The target is the putative BLUF domain-containing protein from Octadecabacter arcticus.

Target sequence: MQRSHSTAYADISAADVYEIATRSSEANIENKITGALAFDGEKFCQCLEGKHESVQNLIETIQKDGRNSDLEVIAEKAITVRYFGDWSMLYVDGQGFSPVTDAMNF

Starting minibinder sequence: DDDDDDGDGRLVRTMMIIRPGEGGSPADVLRQIFEANYELAKNAPFPVEFPLNYAGLEPLFEAHPELRALAEAIERAIEEARRRQ

Here is the predicted structure of the unmutated complex.
């Protein structure tokens, strides 16, 4: 094998890059996690939307680095339409979590 | 119906509360969340975009400058990892 990595772009096929990028823009909408995180000054309320496996992997990763944090899933449901278009961070100090929790009524 | 329910491909909406434990702080929790997003973006078998949107966090970052530095460091690491793929 004479493949060398001295020029990273030369070693990576353009077709591979396009295939990955194309799948990420269309097929990977299903793998994309969207949602919101709200903070009230003391604790966080997080809502995640995505494939069940992808959401569980993110939750487990948060818990795996688990220092002194306590994560409690308080609601989950199957969906066909996303409430959140992107992953966003919200600061809701003094307003409660309704910007995030309203998603469960959607 | 009953025995062949394969839900792993379906979309879910999952809501959770995350608190600092004893001896922890809200900054520790946010660090864990940011680092989890980075690990998933870094380790996916194909590029996975986890948009990190901090637009609503300016008051939090002004009160806790270490969180801004962390978020910027993670954003930089994700951009560098993307360039190396």
């Amino acid at each position: 094998m004479q493949r060398s990595h001295s020029t990273a772009y030369a070693d990576i096929s353009a077709a591979d890059v396009y295939e990955i990028a194309t799948r990420s823009s269309e097929a990977n909408i299903e793998n994309k996690i969207t949602g919101a995180l709200a903070f009230d000054g003391e604790k966080f309320c997080q809502c995640l939307e995505g494939k069940h496996e992808s959401v569980q992997n993110l939750i487990e990763t948060i818990q795996k680095d688990g220092r002194n944090s306590d994560l409690e899933v308080i609601a989950e449901k199957a969906i066909t339409v996303r409430y959140f278009g992107d992953w966003s961070m919200l600061y809701v100090d003094g307003q409660g979590f309704s910007p995030v929790t309203d998603a469960m009524n959607f | 119906d009953d025995d062949d329910d394969d839900g792993d491909g379906r979309l879910v909406r999952t809501m959770m509360i995350i608190r600092p434990g004893e001896g922890g702080s809200p900054a520790d929790v946010l660090r864990q969340i940011f680092e989890a997003n980075y690990e998933l973006a870094k380790n996916a078998p194909f590029p996975v975009e986890f948009p990190l949107n901090y637009a609503g966090l300016e008051p939090l970052f002004e009160a806790h400058p270490e969180l801004r530095a962390l978020a910027e460091a993670i954003e930089r690491a994700i951009e560098e990892a993307r360039r190396r793929q």

All structures and binding outcomes described here come from computation, and none has been measured.

## Candidate 1

Mutating binder Met15 to Gln and Phe46 to Glu leaves predicted binding about the same, so the starting design remains the reference. Gln15, on the binder's strand, keeps the backbone hydrogen bonds to target Ile74 and Ala75 and still lies against Cys45, Ile74 and Met104, despite being more polar. In the loop, Glu46 hydrogen-bonds to target Asn31, which the phenylalanine only rested against.

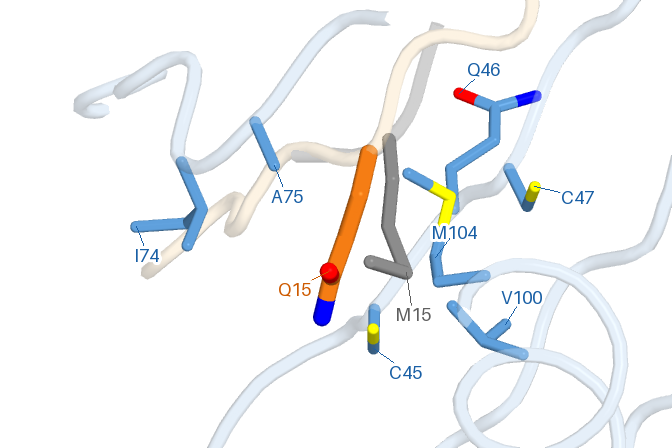
Met15 to Gln near target Cys45, Ile74, Ala75 and Met104, with the old side chain in gray, the new one in orange and target residues in blue. Dashes in these pictures mark polar contacts in a single prediction; the text goes by what most predictions agree on, which may be fewer bonds.

## Candidate 2

Changing binder Asn37 to Gln and Phe46 to Glu is predicted to strengthen binding, and this candidate becomes the reference. Glu46 now forms a salt bridge with target Lys51, which phenylalanine cannot do. Gln37, in the first helix, only grazes the target, as the asparagine did, while binder Phe34 and Val48 gain contact with target Trp87 and Ile33, respectively. The charge pair may help, but Glu46 brought no net gain in candidate 1, so neither mutation can take sole credit.

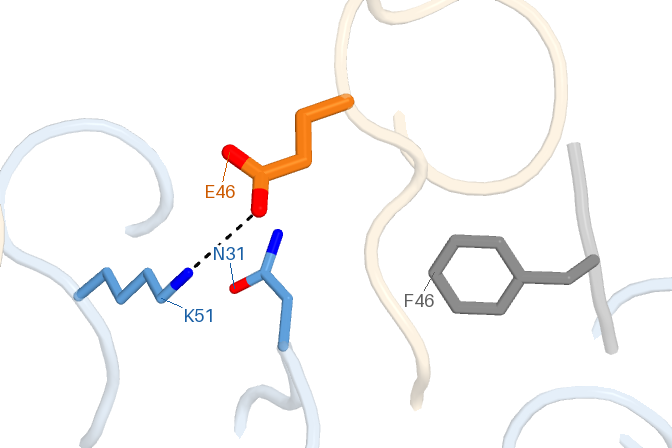
Phe46 to Glu beside target Asn31 and Lys51, with the old binder laid onto the new pose.

## Candidate 3

Binder Asp1 to Asn with Gly7 to Asp is predicted to be harmless but no improvement, and the reference stands. Both positions lie in the acidic N-terminal tail, and neither holds a steady contact with the target before or after mutation.

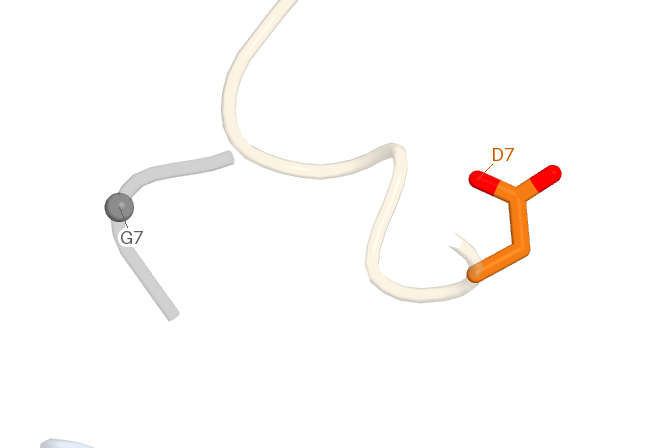
Gly7 to Asp, with the old binder laid onto the new pose and no target residue near enough to draw.

## Candidate 4

With binder Val29 to Met and Gln85 to Val, predicted binding is weaker, and the pair is dropped. Met29 keeps the valine's contact with target Phe44 and also reaches Ser69, but its helix neighbours Pro26 and Leu30 lose target Phe44 and Met89, respectively. Binder Glu49 also loses a backbone hydrogen bond to target Asn31. The longer side chain may unsettle the helix, since position 85 stays clear of the interface.

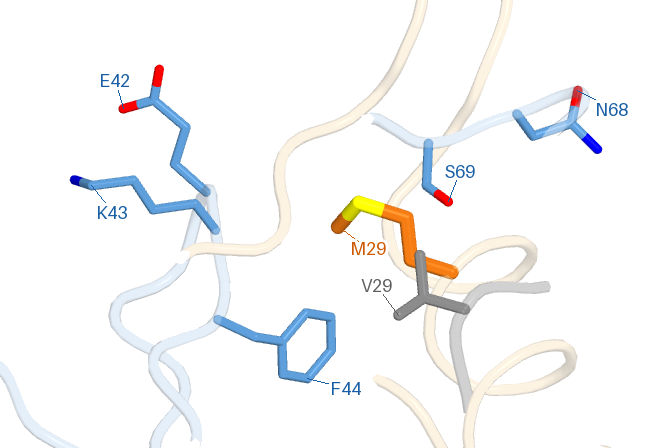
Val29 to Met near target Phe44 and Ser69.

## Candidate 5

Binder Thr14 to Phe and Glu22 to Leu together come out level in the prediction and are not kept. Phe14 preserves the backbone hydrogen bond to target Leu48 and adds contact with His52, Val55 and Ile59, but gives up the threonine's hydrogen bond to Glu76. Leu22 loses a faint contact with target Asn68. This strand position appears to have room for a ring, with the added nonpolar contact perhaps offsetting the losses.

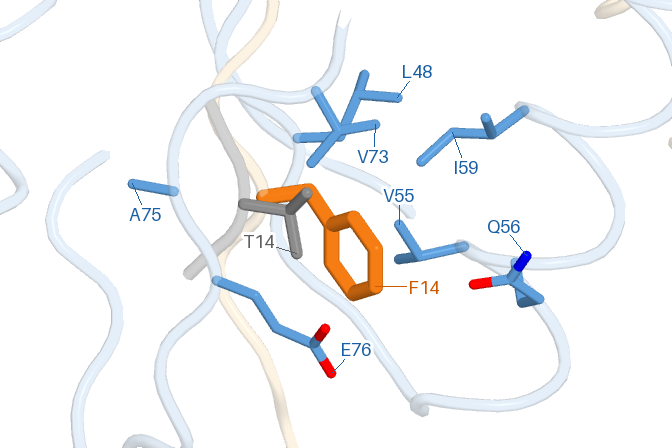
Thr14 to Phe among target Leu48, Val55, Ile59, Val73 and Glu76.

## Candidate 6

Replacing binder Asn53 with Thr and Arg82 with Val has little effect on predicted binding, so the reference is unchanged. Asn53 hydrogen-bonds to target Asp86 and the Trp87 backbone, whereas Thr53 pairs its backbone with Gly35 and Leu37. Binder Ala55 adds backbone bonds to target Leu37 and Phe39. The loop seems to exchange one arrangement for a comparable one, and position 82 remains away from the target.

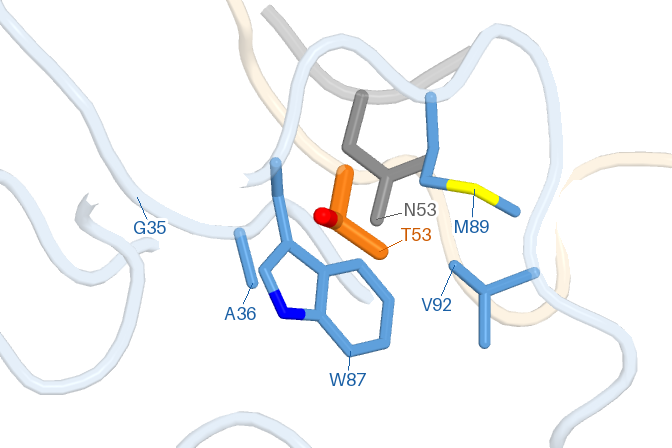
Asn53 to Thr near target Gly35, Ala36, Trp87 and Val92, with the old binder laid onto the new pose.

## Candidate 7

The combination of binder Arg13 to Ile and Pro47 to Asp is predicted to be harmful and is set aside. Arg13 forms a salt bridge with target Glu49 and hydrogen bonds to the backbone of Val81 and Ala103. Isoleucine retains the nonpolar contacts but can make none of these bonds. Asp47 also loses the proline's contact with target Arg23 and its backbone bond to Asn31, so either mutation could be responsible.

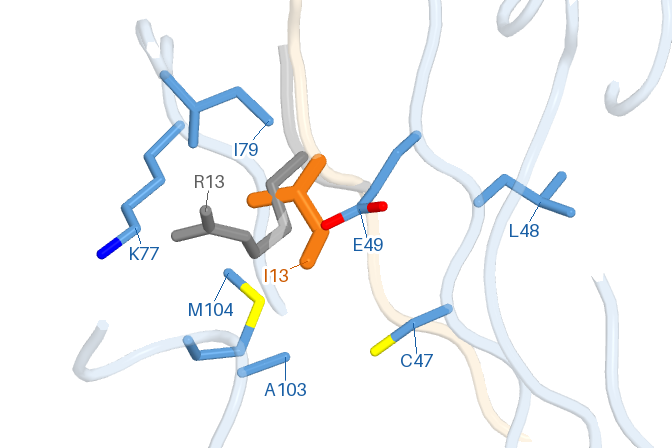
Arg13 to Ile among target Cys47, Glu49, Lys77, Ile79 and Met104.

## Candidate 8

Binder Gly7 to Asp with Ile74 to Val is predicted to strengthen binding greatly, giving a new reference. The contacts do not explain the gain. Neither new residue touches the target steadily, Ile74 only brushed target Val17, and binder Leu60 and His64 lose contact with target Phe39. The neutral result with Asp7 in candidate 3 hints at a role for Val74 in the third helix, although it is never tested alone.

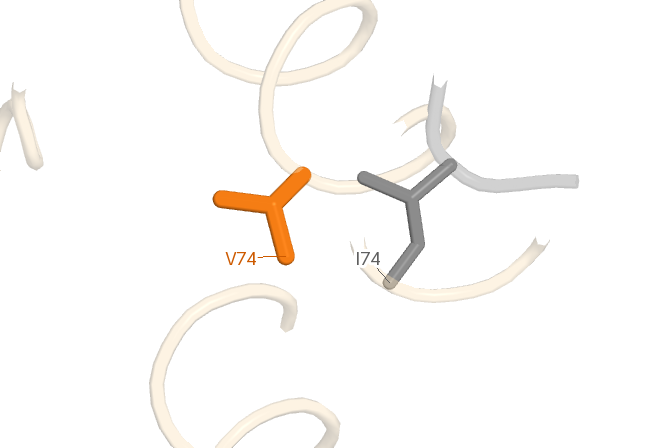
Ile74 to Val, with the old binder laid onto the new pose and no target residue within drawing range.

## Candidate 9

Mutating binder Gln37 to Asp and Pro59 to Phe puts the design far behind in the prediction, and neither is retained. Both original residues are peripheral, with Gln37 skimming target Leu58 and Trp87, and Pro59 skimming Tyr91. Only the slight Leu58 contact survives, and binder Ile33, Glu39 and Leu40 lose target Trp87, Thr61 and Asn57, respectively. Aspartate is a poor helix former and may disturb the first helix.

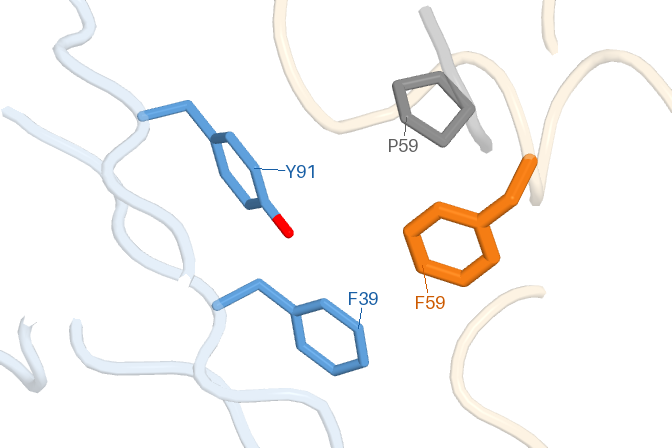
Pro59 to Phe near target Phe39 and Tyr91, with the old binder laid onto the new pose.

## Candidate 10

Predicted binding weakens with binder Gln32 to Asp and Leu40 to Met, so the reference holds. Asp32 still hydrogen-bonds to target Ser69 but loses the bond to the Asp65 backbone, plausibly because it is shorter and lacks an amide donor. It also brings negative charge near that acidic residue. Met40 touches only target Leu58, whereas the branched leucine also covers Asn57 and Thr61.

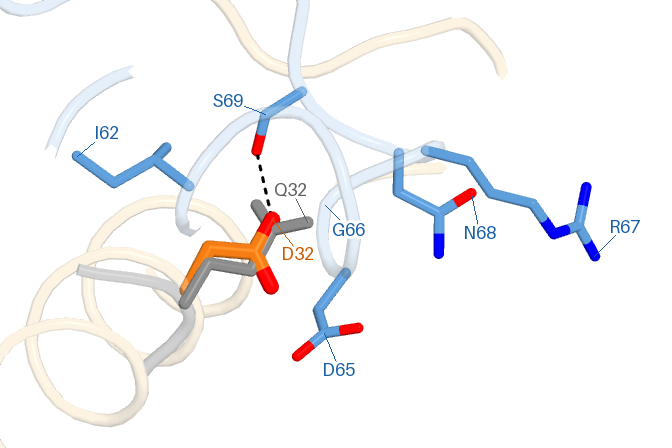
Gln32 to Asp near target Asp65, Gly66 and Ser69.

## Candidate 11

Binder Leu11 to Pro and Gly21 to Leu are predicted to weaken binding severely and are discarded. The complex can no longer be modelled reliably, so any explanation rests on the old contacts. Leu11 lies against target Gly50, Lys51 and Ile79 and pairs its backbone with Ile79, which proline, lacking an amide hydrogen, could disrupt. Gly21 bonds to the target Asn68 backbone and may need a conformation that leucine disfavors.

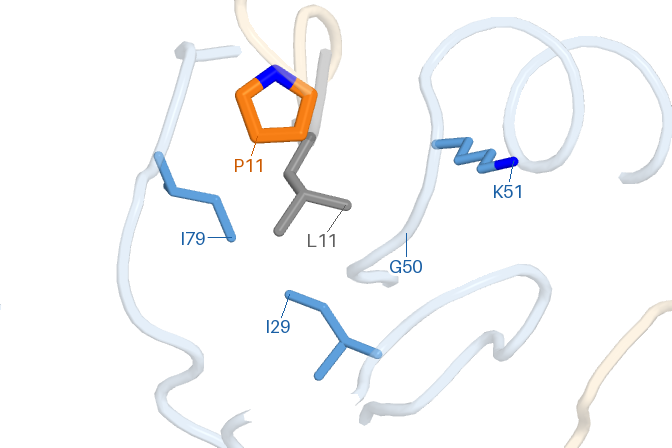
Leu11 to Pro near target Gly50, Lys51 and Ile79, with the variant laid onto the earlier design's pose.

## Candidate 12

With binder Pro26 to Ala and Glu46 to Gln, the design comes out far behind in the prediction and is not adopted. Ala26 still contacts target Phe39 and Phe44. Gln46, similar in size to glutamate but uncharged, loses both the salt bridge to target Lys51 and the contact with Asn31. This suggests that the charge matters, though losing proline's rigidity may also contribute.

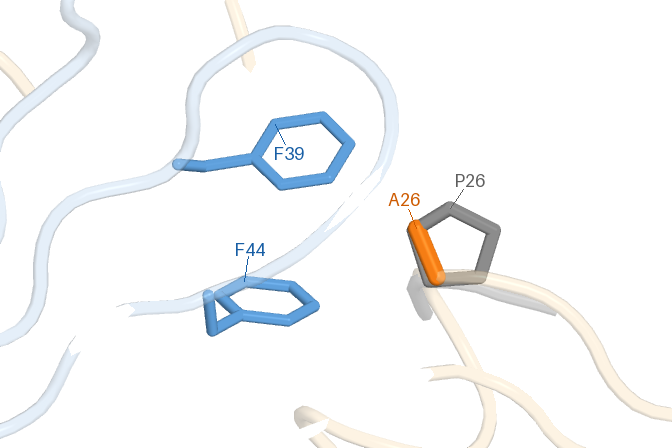
Pro26 to Ala beside target Phe39 and Phe44.

## Candidate 13

Changing binder Arg13 to Phe and Leu52 to Met is predicted to be harmful, leaving the reference in place. Like isoleucine, Phe13 cannot form the salt bridge to target Glu49 or the arginine's side-chain hydrogen bonds, and it also loses Ala103 and Met104. Met52 moves from target Trp87 to Ala36, Gln46 and Leu48, and the salt bridge from binder Glu46 to target Lys51 disappears. Both the strand and the loop may therefore suffer.

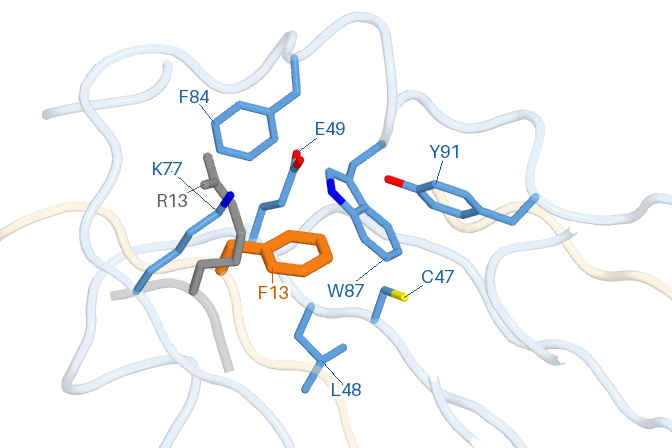
Arg13 to Phe near target Cys47, Glu49, Lys77 and Trp87.

## Candidate 14

Binder Val12 to Tyr with Glu49 to Trp gives much weaker predicted binding and is not carried forward. Tyr12 loses target Val55 and lies toward Lys77 and Ala78, as if too large for the valine's site, and binder Arg10 loses its backbone bond to target His52. Trp49 reaches target Trp87 but abandons the backbone bonds to Asn31 and Ile33. The salt bridge from binder Glu46 is lost too.

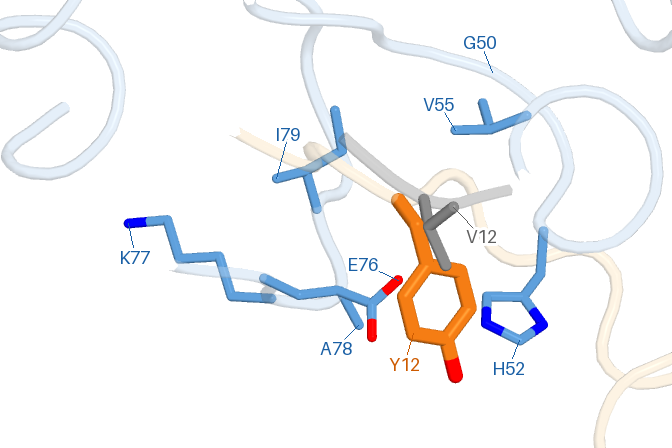
Val12 to Tyr among target His52, Val55, Glu76, Lys77 and Ala78.

## Candidate 15

Returning binder Glu46 to Phe while mutating Leu57 to Gly is predicted to weaken binding sharply, and both are dropped. Phe46 loses target Lys51 and Asn31 and only skims Asn57, while binder Val48 and Glu49 also let go of target Ile33 and Asn31, respectively. Gly57 has no side chain to meet target Met89 and may loosen the second helix. The cost cannot be divided between the mutations.

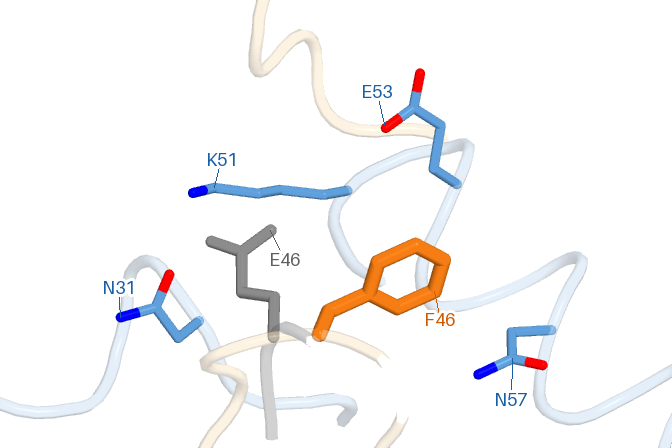
Glu46 to Phe near target Asn31, Lys51 and Asn57.

## Candidate 16

Binder Gly9 to Asp and Glu46 to Pro fall far behind in the prediction, so the reference stays. Gly9 only brushes target Lys51, whereas Asp9 sits near the like-charged Glu53. Pro46 forfeits the salt bridge to target Lys51 and keeps little contact with Asn31. New backbone bonds from binder Asp8 to target His52 and Glu53 apparently do not make up for these changes.

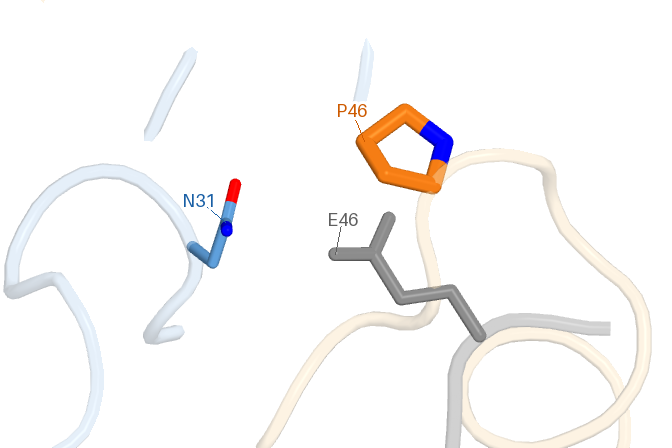
Glu46 to Pro beside target Asn31, with the old binder laid onto the new pose.

## Candidate 17

Predicted binding is far weaker with binder Val48 to Thr and Phe50 to Tyr, and the pair is discarded. Both original loop residues rest on target Ile33, and Phe50 also meets Leu58. Each replacement introduces a hydroxyl group, and both leave this nonpolar patch, keeping only glancing contacts around target Ser88. The patch probably prefers plain hydrocarbon side chains.

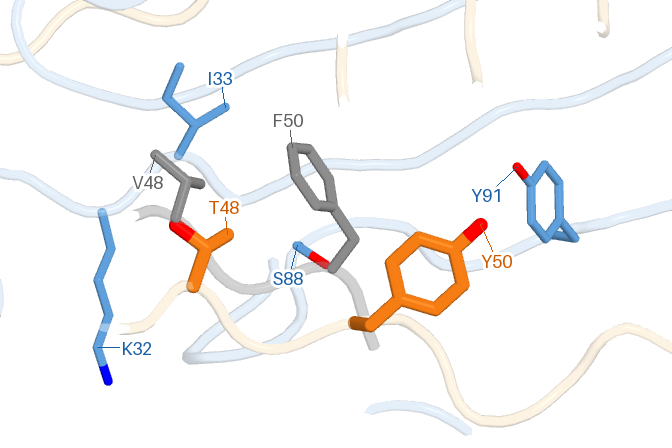
Val48 to Thr and Phe50 to Tyr near target Lys32, Ile33, Ser88 and Tyr91, with the old binder laid onto the new pose.

## Candidate 18

Binder Val12 to Leu with Val29 to Glu is predicted to be very harmful and is not kept. As with Tyr12, the larger Leu12 loses target Val55, and binder Arg10 loses its backbone bond to target His52. Glu29 hydrogen-bonds to target Ser69, but binder Gln32 loses its own bond to that residue. The new charge also lies against target Phe44, which is likely unfavorable.

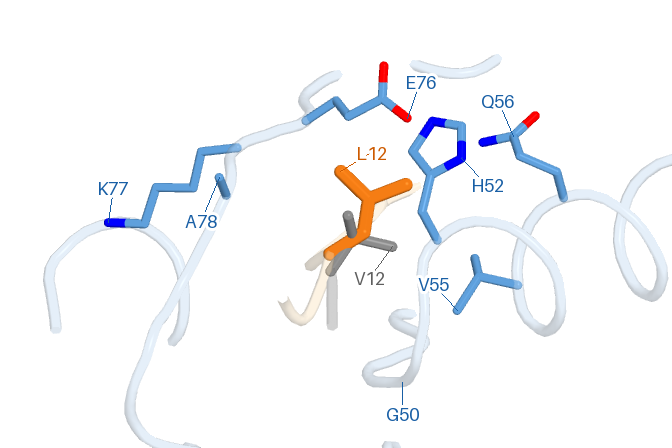
Val12 to Leu among target Gly50, His52, Val55 and Glu76.

## Final design and target preferences

The best design is candidate 8, which carries Gly7 to Asp, Asn37 to Gln, Phe46 to Glu and Ile74 to Val. Its interface is modelled with confidence, and its predicted binding is far stronger than that of the starting design.

Final sequence: DDDDDDDDGRLVRTMMIIRPGEGGSPADVLRQIFEAQYELAKNAPEPVEFPLNYAGLEPLFEAHPELRALAEAVERAIEEARRRQ

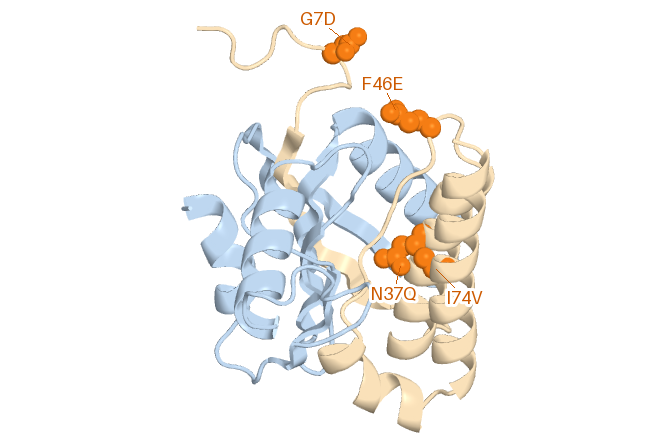
The final complex, with the target in pale blue, the binder in pale orange and side chains that differ from the start as orange spheres.

The predictions favor a binder whose residues 10 to 19 pair through their backbone with target strands on both sides. Because mutations come in pairs, the side-chain preferences are inferences. They point to a compact valine at binder position 12, against target Val55, and arginine at 13, facing Glu49. Phe14 and Gln15 appear tolerated, while the nonpolar contacts of binder Met16, Ile17 and Ile18 remain untested.

In the first helix, the predictions favor Val29 against target Phe44, Gln32 bonding to Asp65 and Ser69, Ile33 against Trp87, and Leu40 against Leu58 and Thr61. In the following loop, they favor an acidic residue at 46 for target Lys51 and nonpolar residues at 48 and 50 for target Ile33. Asp7 and Val74 are worth keeping, although their joint benefit is unexplained. The predictions argue against proline in the strand, extra bulk at binder positions 12 or 29, loss of charge at 13 or 46, aspartate at 32 or 37, and hydroxyl groups on the nonpolar loop contacts.